# An antibody Fv against ribosomal protein uS17

The target, bacterial small ribosomal subunit protein uS17: MRTKTGTITSNKMQKTIVISVQTYKRHPKYKKRYMVSKKFYAHSDDPTKFNIGDTITISETKPISKLKHWKVVT

The starting Fv: VH: QVQLVQSGAEVKKPGSSVKVSCKASGYDFTVYVIHWVRQAPGQGLEWIGVIVTLDGTTAYNQKFKGRATITADKSTSTAYMELSSLRSEDTAVYYCARTTRDEYNPIGAMGVWGQGTLVTVSS VL: QIQLTQSPSSLSASVGDRVTITCSASSSVDYIYWYQQKPGKAPKAWIYKTSNLMSGVPSRFSGSGSGTDYTLTISSLQPEDFATYYCQQNYGNTRTFGGGTKVEIK

Predicted structure:
């Protein structure tokens, strides 16, 4: 089961928290690492339990909606 | 190794503003958030706010909304806290603090602290 | 906004004593954090998510609790443990500290 760890940037959507996950990629020409960030939308029955700036882990799940394939690991 | 180094002490007059800097080193600045916490002389800790350094998202203690502005400059790995309309009760040591996490566990505590910046507000 | 009330505000105890500090929340929270602060120093994270010791924290420290009532316990007080201890919670995009408990050695 795939997991991601990132920082909460929004808890204002219905049953959804937004997290920003950073990964490093290697530049193909000079092999330098650079940061890439992606937003993930994770299901939560109560987003108000999660705070902007908190670090959380999310896991891949069966589709909850068209846009949500993640849930909060508790 | 991992450090937060803050700007020096300041003496301010009521009604003015102060901007405290917090320079991070020894880690990827955008991976962790920065909190700001103050402590008046002989008093407890008071949370001011947090910034997600990656994208500038902030949250504030409602007590400080309208007066506190937290920003970050990714190019210099520096966070800032500006407090306007200063009053004598704003006299405090101002701290920046970074969250900590484990390889497998988002610990979430404020685990790395700057040395503190004394801001004195007096007429 | 959730308020945290720490009790006692200060205490004196002898080396070797068992010390218990309480932190009460005005409404239920999922977990809390504890910080240790010595005079003239920045706070140190001590216990995270109620019961987990930060790296380097001696095993004589423990944390427990749920809902509105949380404790920090020192099973056998040592001279280096006198400090002020703060609880802290996260809720509603805010963080709140308790008023602190100053631990002094007789």
């Amino acid at each position: 089961m795939r997991t991601k760890t990132g920082t909460i940037t929004s808890n204002k959507m219905q049953k959804t928290i937004v997290i920003s996950v950073q990964t490093y990629k290697r530049h193909p020409k000079y092999k330098k690492r650079y940061m890439v960030s992606k937003k993930f939308y994770a299901h939560s029955d109560d987003p108000t339990k999660f705070n902007i700036g908190d670090t959380i882990t999310i896991s891949e799940t069966k589709p909850i909606s068209k846009l949500k394939h993640w849930k909060v690991v508790t | 190794q991992v450090q937060l180094v803050q700007s020096g002490a300041e003496v301010k007059k009521p009604g003015s503003s102060v901007k405290v800097s917090c320079k991070a080193s020894g880690y990827d600045f955008t991976v962790y958030v920065i909190h700001w916490v103050r402590q008046a002389p002989g008093q407890g800790l008071e949370w001011i706010g947090v910034i997600v350094t990656l994208d500038g998202t902030t949250a504030y203690n409602q007590k400080f909304k309208g007066r506190a502005t937290i920003t970050a400059d990714k190019s210099t790995s520096t966070a800032y806290m500006e407090l306007s309309s200063l009053r004598s009760e704003d006299t405090a040591v101002y701290y920046c603090a970074r969250t900590t996490r484990d390889e497998y566990n988002p610990i979430g505590a404020m685990g790395v602290w700057g040395q503190g910046t004394l801001v004195t507000v007096s007429s | 906004q959730i308020q945290l009330t720490q009790s006692p505000s200060s205490l004196s105890a002898s080396v070797g004593d068992r010390v218990t500090i309480t932190c009460s929340a005005s409404s239920s929270v999922d977990y809390i954090y504890w910080y240790q602060q010595k005079p003239g120093k920045a706070p140190k994270a001590w216990i995270y998510k109620t019961s987990n010791l930060m790296s380097g924290v001696p095993s004589r420290f423990s944390g427990s609790g749920s809902g509105t009532d949380y404790t920090l316990t020192i099973s056998s007080l040592q001279p280096e443990d006198f400090a002020t201890y703060y609880c802290q919670q996260n809720y509603g995009n805010t963080r709140t500290f308790g008023g602190g408990t100053k631990v002094e050695i007789k």

The site combines a surface of target strands, including T7, T9, Q22, Y24 and G53 to T55, with helical K49 and loop residues N11, N51 and I52. The heavy chain (HC) mainly covers the strands, while the light chain (LC) makes polar contacts around the loop residues. Binder residues carry HC or LC, and all others belong to the target. Numbering is sequential along each chain.

All structures and binding effects here are computed, not measured. Each candidate is built on and compared with the parent sequence, the best design so far, and its mutations carry forward only if it does better.

## 1. HC T57→S and LC Y91→D

What HC T57→S and LC Y91→D do is sharply reduce predicted binding. In the parent sequence, HC T57 rests on T9 and LC Y91 makes a backbone hydrogen bond to N51. The candidate has no reliable pose, and neither mutation can be singled out.

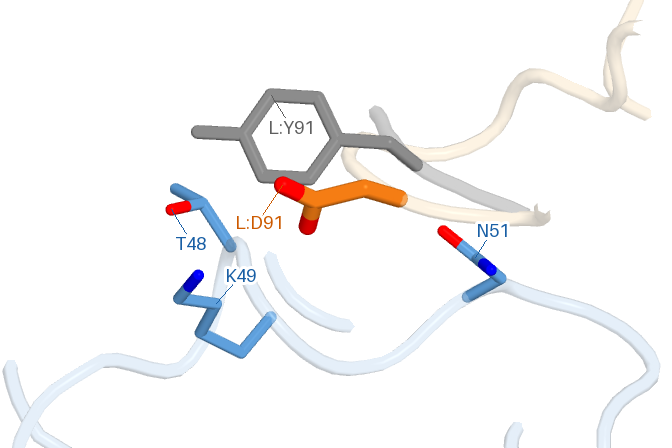
LC Y91→D, with the old side chain gray, the new one orange, and target T48, K49 and N51 blue. Dashes in these pictures mark polar contacts in a single prediction; the text counts only contacts that most of the models share.

## 2. HC D55→T and LC R95→W

With HC D55→T and LC R95→W, the binder is predicted to bind far less tightly. HC D55 only grazes T9, whereas LC R95 forms a salt bridge with D54 and a hydrogen bond to the I52 backbone. Losing that charge pair is a plausible cause, though it is not tested alone.

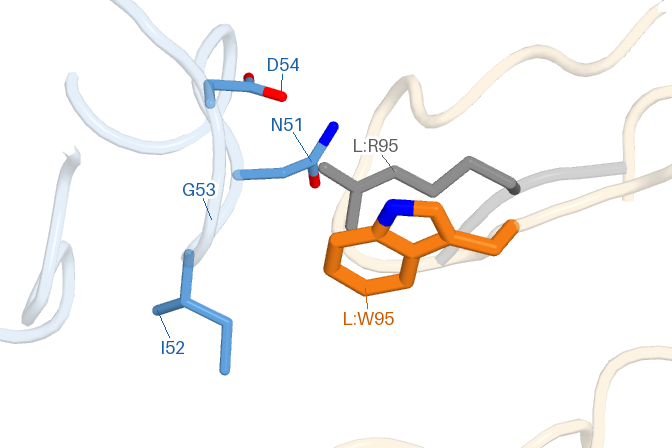
LC R95→W beside target N51 to D54.

## 3. LC N90→Q

Grafting LC N90→Q onto the parent sequence loosens its modelled grip. LC N90, in CDR-L3, lightly contacts N51 and D54. Glutamine keeps the amide but adds a methylene, which may misplace it; no dependable pose is available to confirm this.

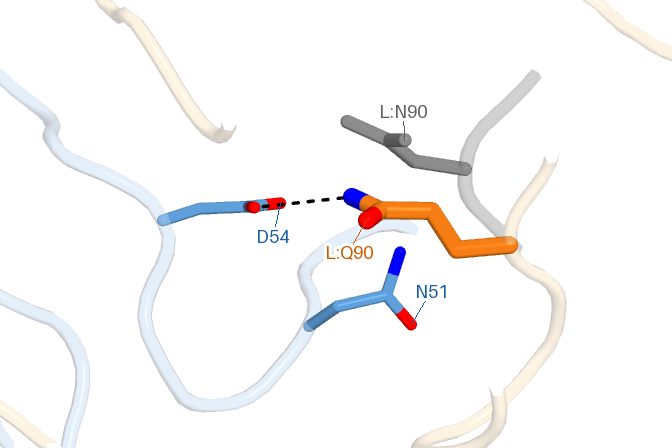
LC N90→Q beside target N51 and D54.

## 4. HC V52→I and HC L54→I

Together, HC V52→I and HC L54→I leave predicted binding basically as it was. In CDR-H2, HC I52 adds T9 and G53 to the existing T7 contact, while HC I54 keeps S37 but gives up packing against S20 and Q22. The effects may cancel, or both may be small.

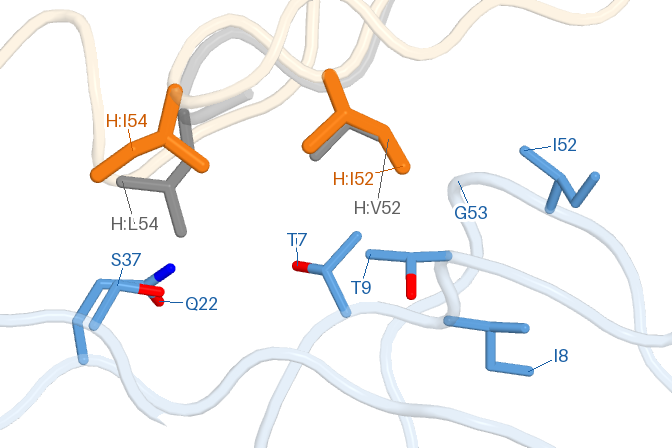
HC V52→I and HC L54→I near target T7, T9, Q22, S37 and G53.

## 5. LC N93→F

With LC N93→F, the binder is expected to hold the target much less tightly. LC N93 hydrogen-bonds to N11, N51 and I52, the latter two through backbone atoms, and also lies against I52. Phenylalanine is bulkier and has no side-chain donor or acceptor, which probably explains why no convincing pose emerges.

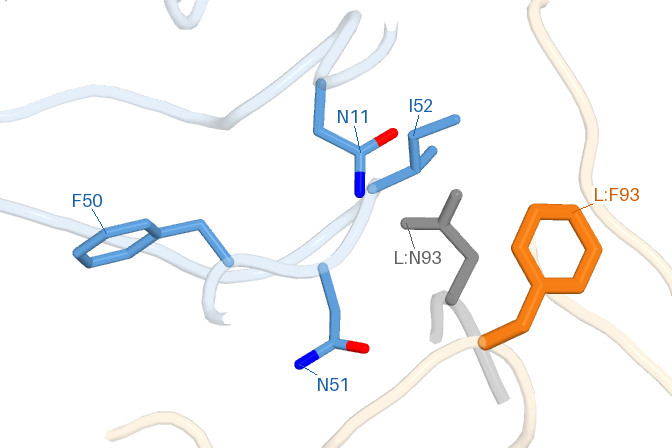
LC N93→F, laid onto the parent sequence's pose, near target N11, N51 and I52.

## 6. HC V31→D and LC N93→L

Grafting HC V31→D and LC N93→L onto the parent sequence greatly loosens its predicted grip. Aspartate brings charge where HC V31 meets Q22, and leucine approximates the shape of LC N93 without its amide. The pose is uncertain, and either change could contribute.

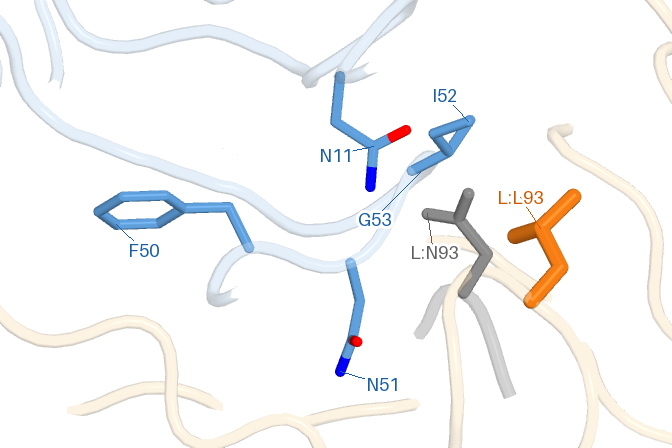
LC N93→L near target N11, N51 and I52.

## 7. HC R101→I and LC N90→D

What HC R101→I and LC N90→D do is cut computed binding severely. HC R101 originally leans on T55, and LC N90 lies near D54. An aspartate there might repel the target's carboxylate, but the paired mutations and unresolved pose leave the cause open.

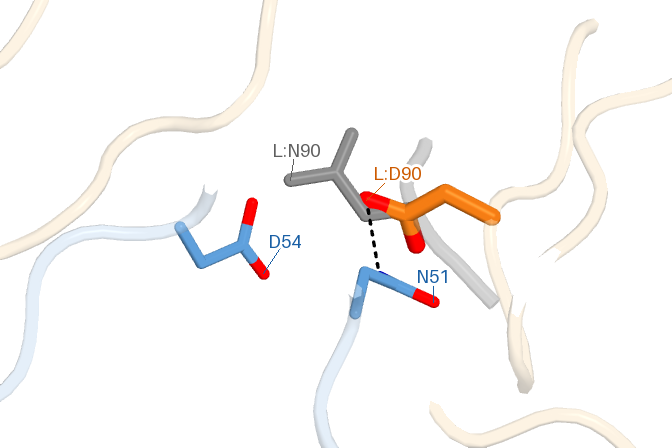
LC N90→D beside target N51 and D54.

## 8. LC Y31→N and LC N93→I

With LC Y31→N and LC N93→I, the binder is predicted to bind far more weakly. LC Y31 merely brushes D54 in the parent sequence. Suspicion falls on another hydrophobic replacement of LC N93, although the lost tyrosine may also matter.

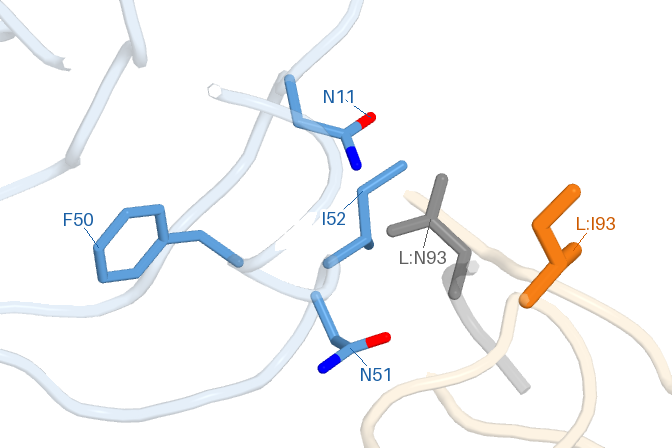
LC N93→I, laid onto the parent sequence's pose, near target N11, N51 and I52.

## 9. HC T57→A and LC N90→I

Adding HC T57→A and LC N90→I to the parent sequence greatly weakens its modelled grip. Alanine shortens the side chain that reaches T9, and isoleucine puts hydrocarbon at a position near polar N51 and D54. Both could be costly, and no trustworthy pose distinguishes them.

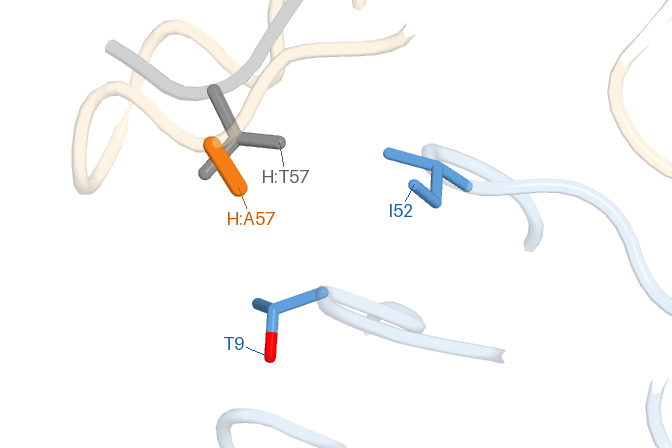
HC T57→A near target T9 and I52.

## 10. HC V31→N and HC D55→N

The effect of HC V31→N and HC D55→N is a large drop in predicted binding. One makes the side chain against Q22 polar, and the other removes a charge at the fringe of T9. These modest contacts do not explain so large a loss.

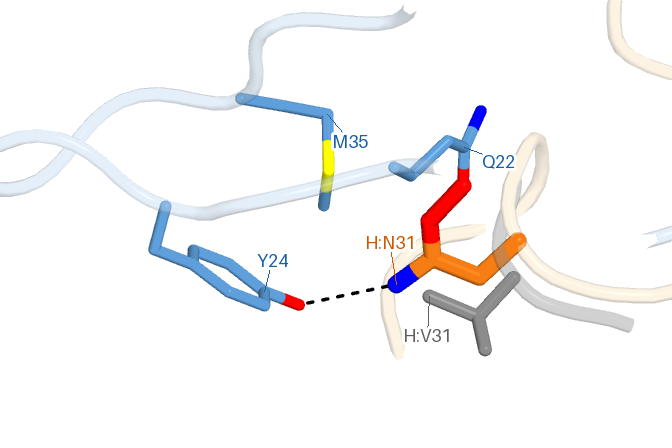
HC V31→N near target Q22, Y24 and M35.

## 11. HC L54→V

With HC L54→V, the binder is predicted to bind far more tightly. Leucine presses against S20, Q22 and S37, whereas valine only skims them. Meanwhile HC D28 and HC V31, in CDR-H1, gain packing against M35.

A shorter side chain may let the neighbouring loop settle closer. That would fit the lack of gain with leucine-sized isoleucine in candidate 4, although that candidate carries a second mutation. This candidate becomes the parent sequence.

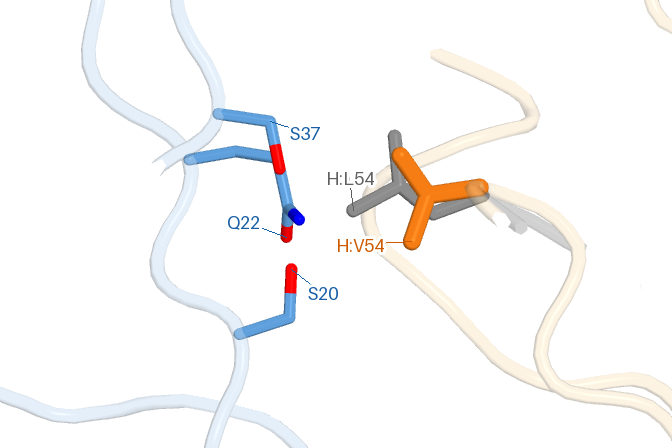
HC L54→V beside target S20, Q22 and S37.

## 12. HC D28→Y and HC G108→N

Grafting HC D28→Y and HC G108→N onto the parent sequence improves its predicted grip. HC Y28 lies against Y24, replacing the aspartate's hydrogen bond to Y24 and its contact with M35. In CDR-H3, where glycine makes no lasting contact, HC N108 meets D54 and T55 and hydrogen-bonds to the T55 backbone. Elsewhere, HC V54 settles against Q22 and HC V31 loses M35.

Aromatic packing and the new hydrogen bond could each help, and their shares are unknown. Both mutations join the parent sequence.

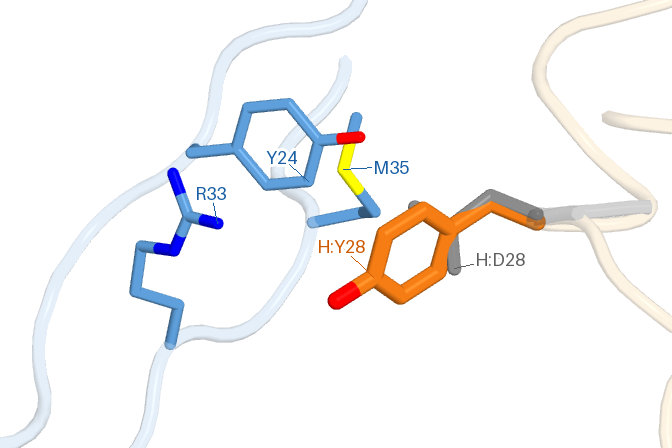
HC D28→Y near target Y24, R33 and M35.

## 13. HC N108→S and LC Y91→L

What HC N108→S and LC Y91→L do is reduce predicted binding. Serine keeps the D54 contact and the bond to the T55 backbone, but no longer packs against T55. LC L91 loses the backbone hydrogen bond to N51 and only grazes T48, K49 and N51. HC T57 also slips off T9. The loss could arise in either chain.

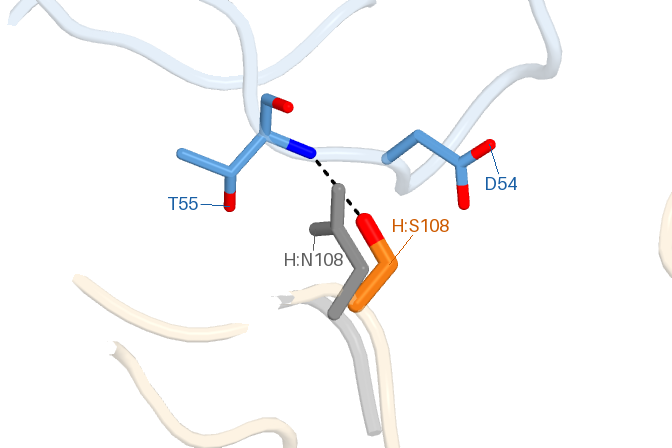
HC N108→S beside target D54 and T55.

## 14. HC T57→V

With HC T57→V, the binder is expected to bind about as tightly. Valine shares threonine's branched shape and preserves the contact with T9, suggesting that the hydroxyl contributes little. The parent sequence keeps threonine.

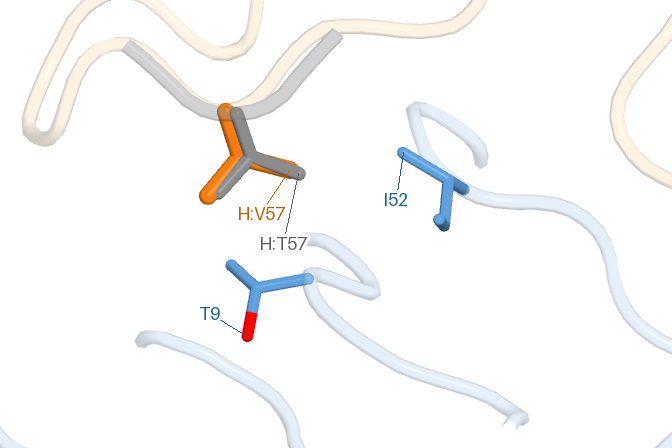
HC T57→V near target T9 and I52.

## 15. HC V33→I

Grafting HC V33→I onto the parent sequence loosens its computed grip. Both side chains sit on G53, but with isoleucine, HC T57 loses T9 and HC A59 loses I52. Against a glycine, the binder meets bare backbone, so an extra methyl group may prop the surfaces apart.

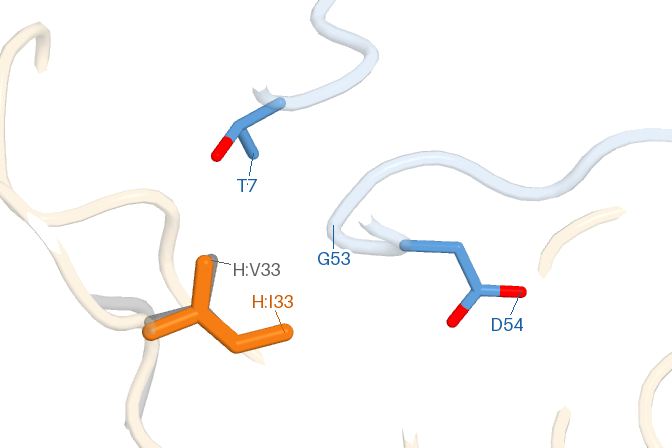
HC V33→I near target T7, G53 and D54.

## 16. LC N93→D

What LC N93→D does is weaken predicted binding. Aspartate retains the bonds to N11 and N51 but loses both the hydrogen bond and the packing with I52. LC Y91 trades its N51 bond for contact with K49, and LC R95 gains contact with N51. The likely deficit is a donor for the I52 backbone, which aspartate lacks, as do the hydrophobic replacements.

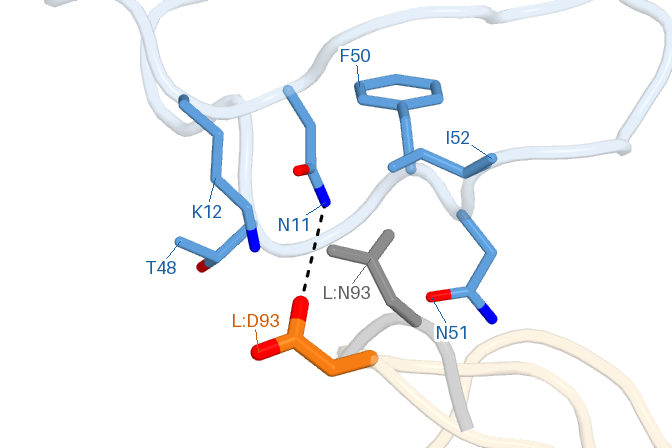
LC N93→D near target N11, N51 and I52.

## What the target asks of a binder

The best design is candidate 12, which carries HC D28→Y, HC L54→V and HC G108→N. It has a confidently modelled interface and is predicted to bind far better than the start.

Its sequence: VH: QVQLVQSGAEVKKPGSSVKVSCKASGYYFTVYVIHWVRQAPGQGLEWIGVIVTVDGTTAYNQKFKGRATITADKSTSTAYMELSSLRSEDTAVYYCARTTRDEYNPINAMGVWGQGTLVTVSS VL: QIQLTQSPSSLSASVGDRVTITCSASSSVDYIYWYQQKPGKAPKAWIYKTSNLMSGVPSRFSGSGSGTDYTLTISSLQPEDFATYYCQQNYGNTRTFGGGTKVEIK

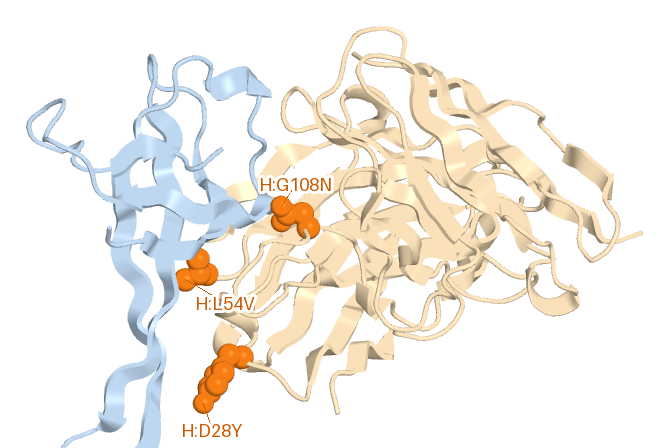
The final complex, with the target pale blue, the binder pale orange and side chains that differ from the start as orange spheres.

The predictions favor a polar light-chain surface: an amide at LC N93 for N11, N51 and I52, a positive charge at LC R95 opposite D54, and a short amide at LC N90, which hydrogen-bonds to D54 in the final model. Backbone bonds from LC Y91 and LC G92 to N51, and the salt bridge from LC D30 to K49, complete this network.

On the strands, they favor compact, branched side chains: valine at HC 33 and HC 54, and threonine or valine at HC 57. An aromatic HC Y28 against Y24 and an amide at HC N108 reaching the T55 backbone are favored as a pair. They disfavor hydrophobic or acidic replacements of LC N93, a longer side chain at LC 90, extra bulk at HC 33 or HC 54 and, less certainly, loss of the charge at LC R95.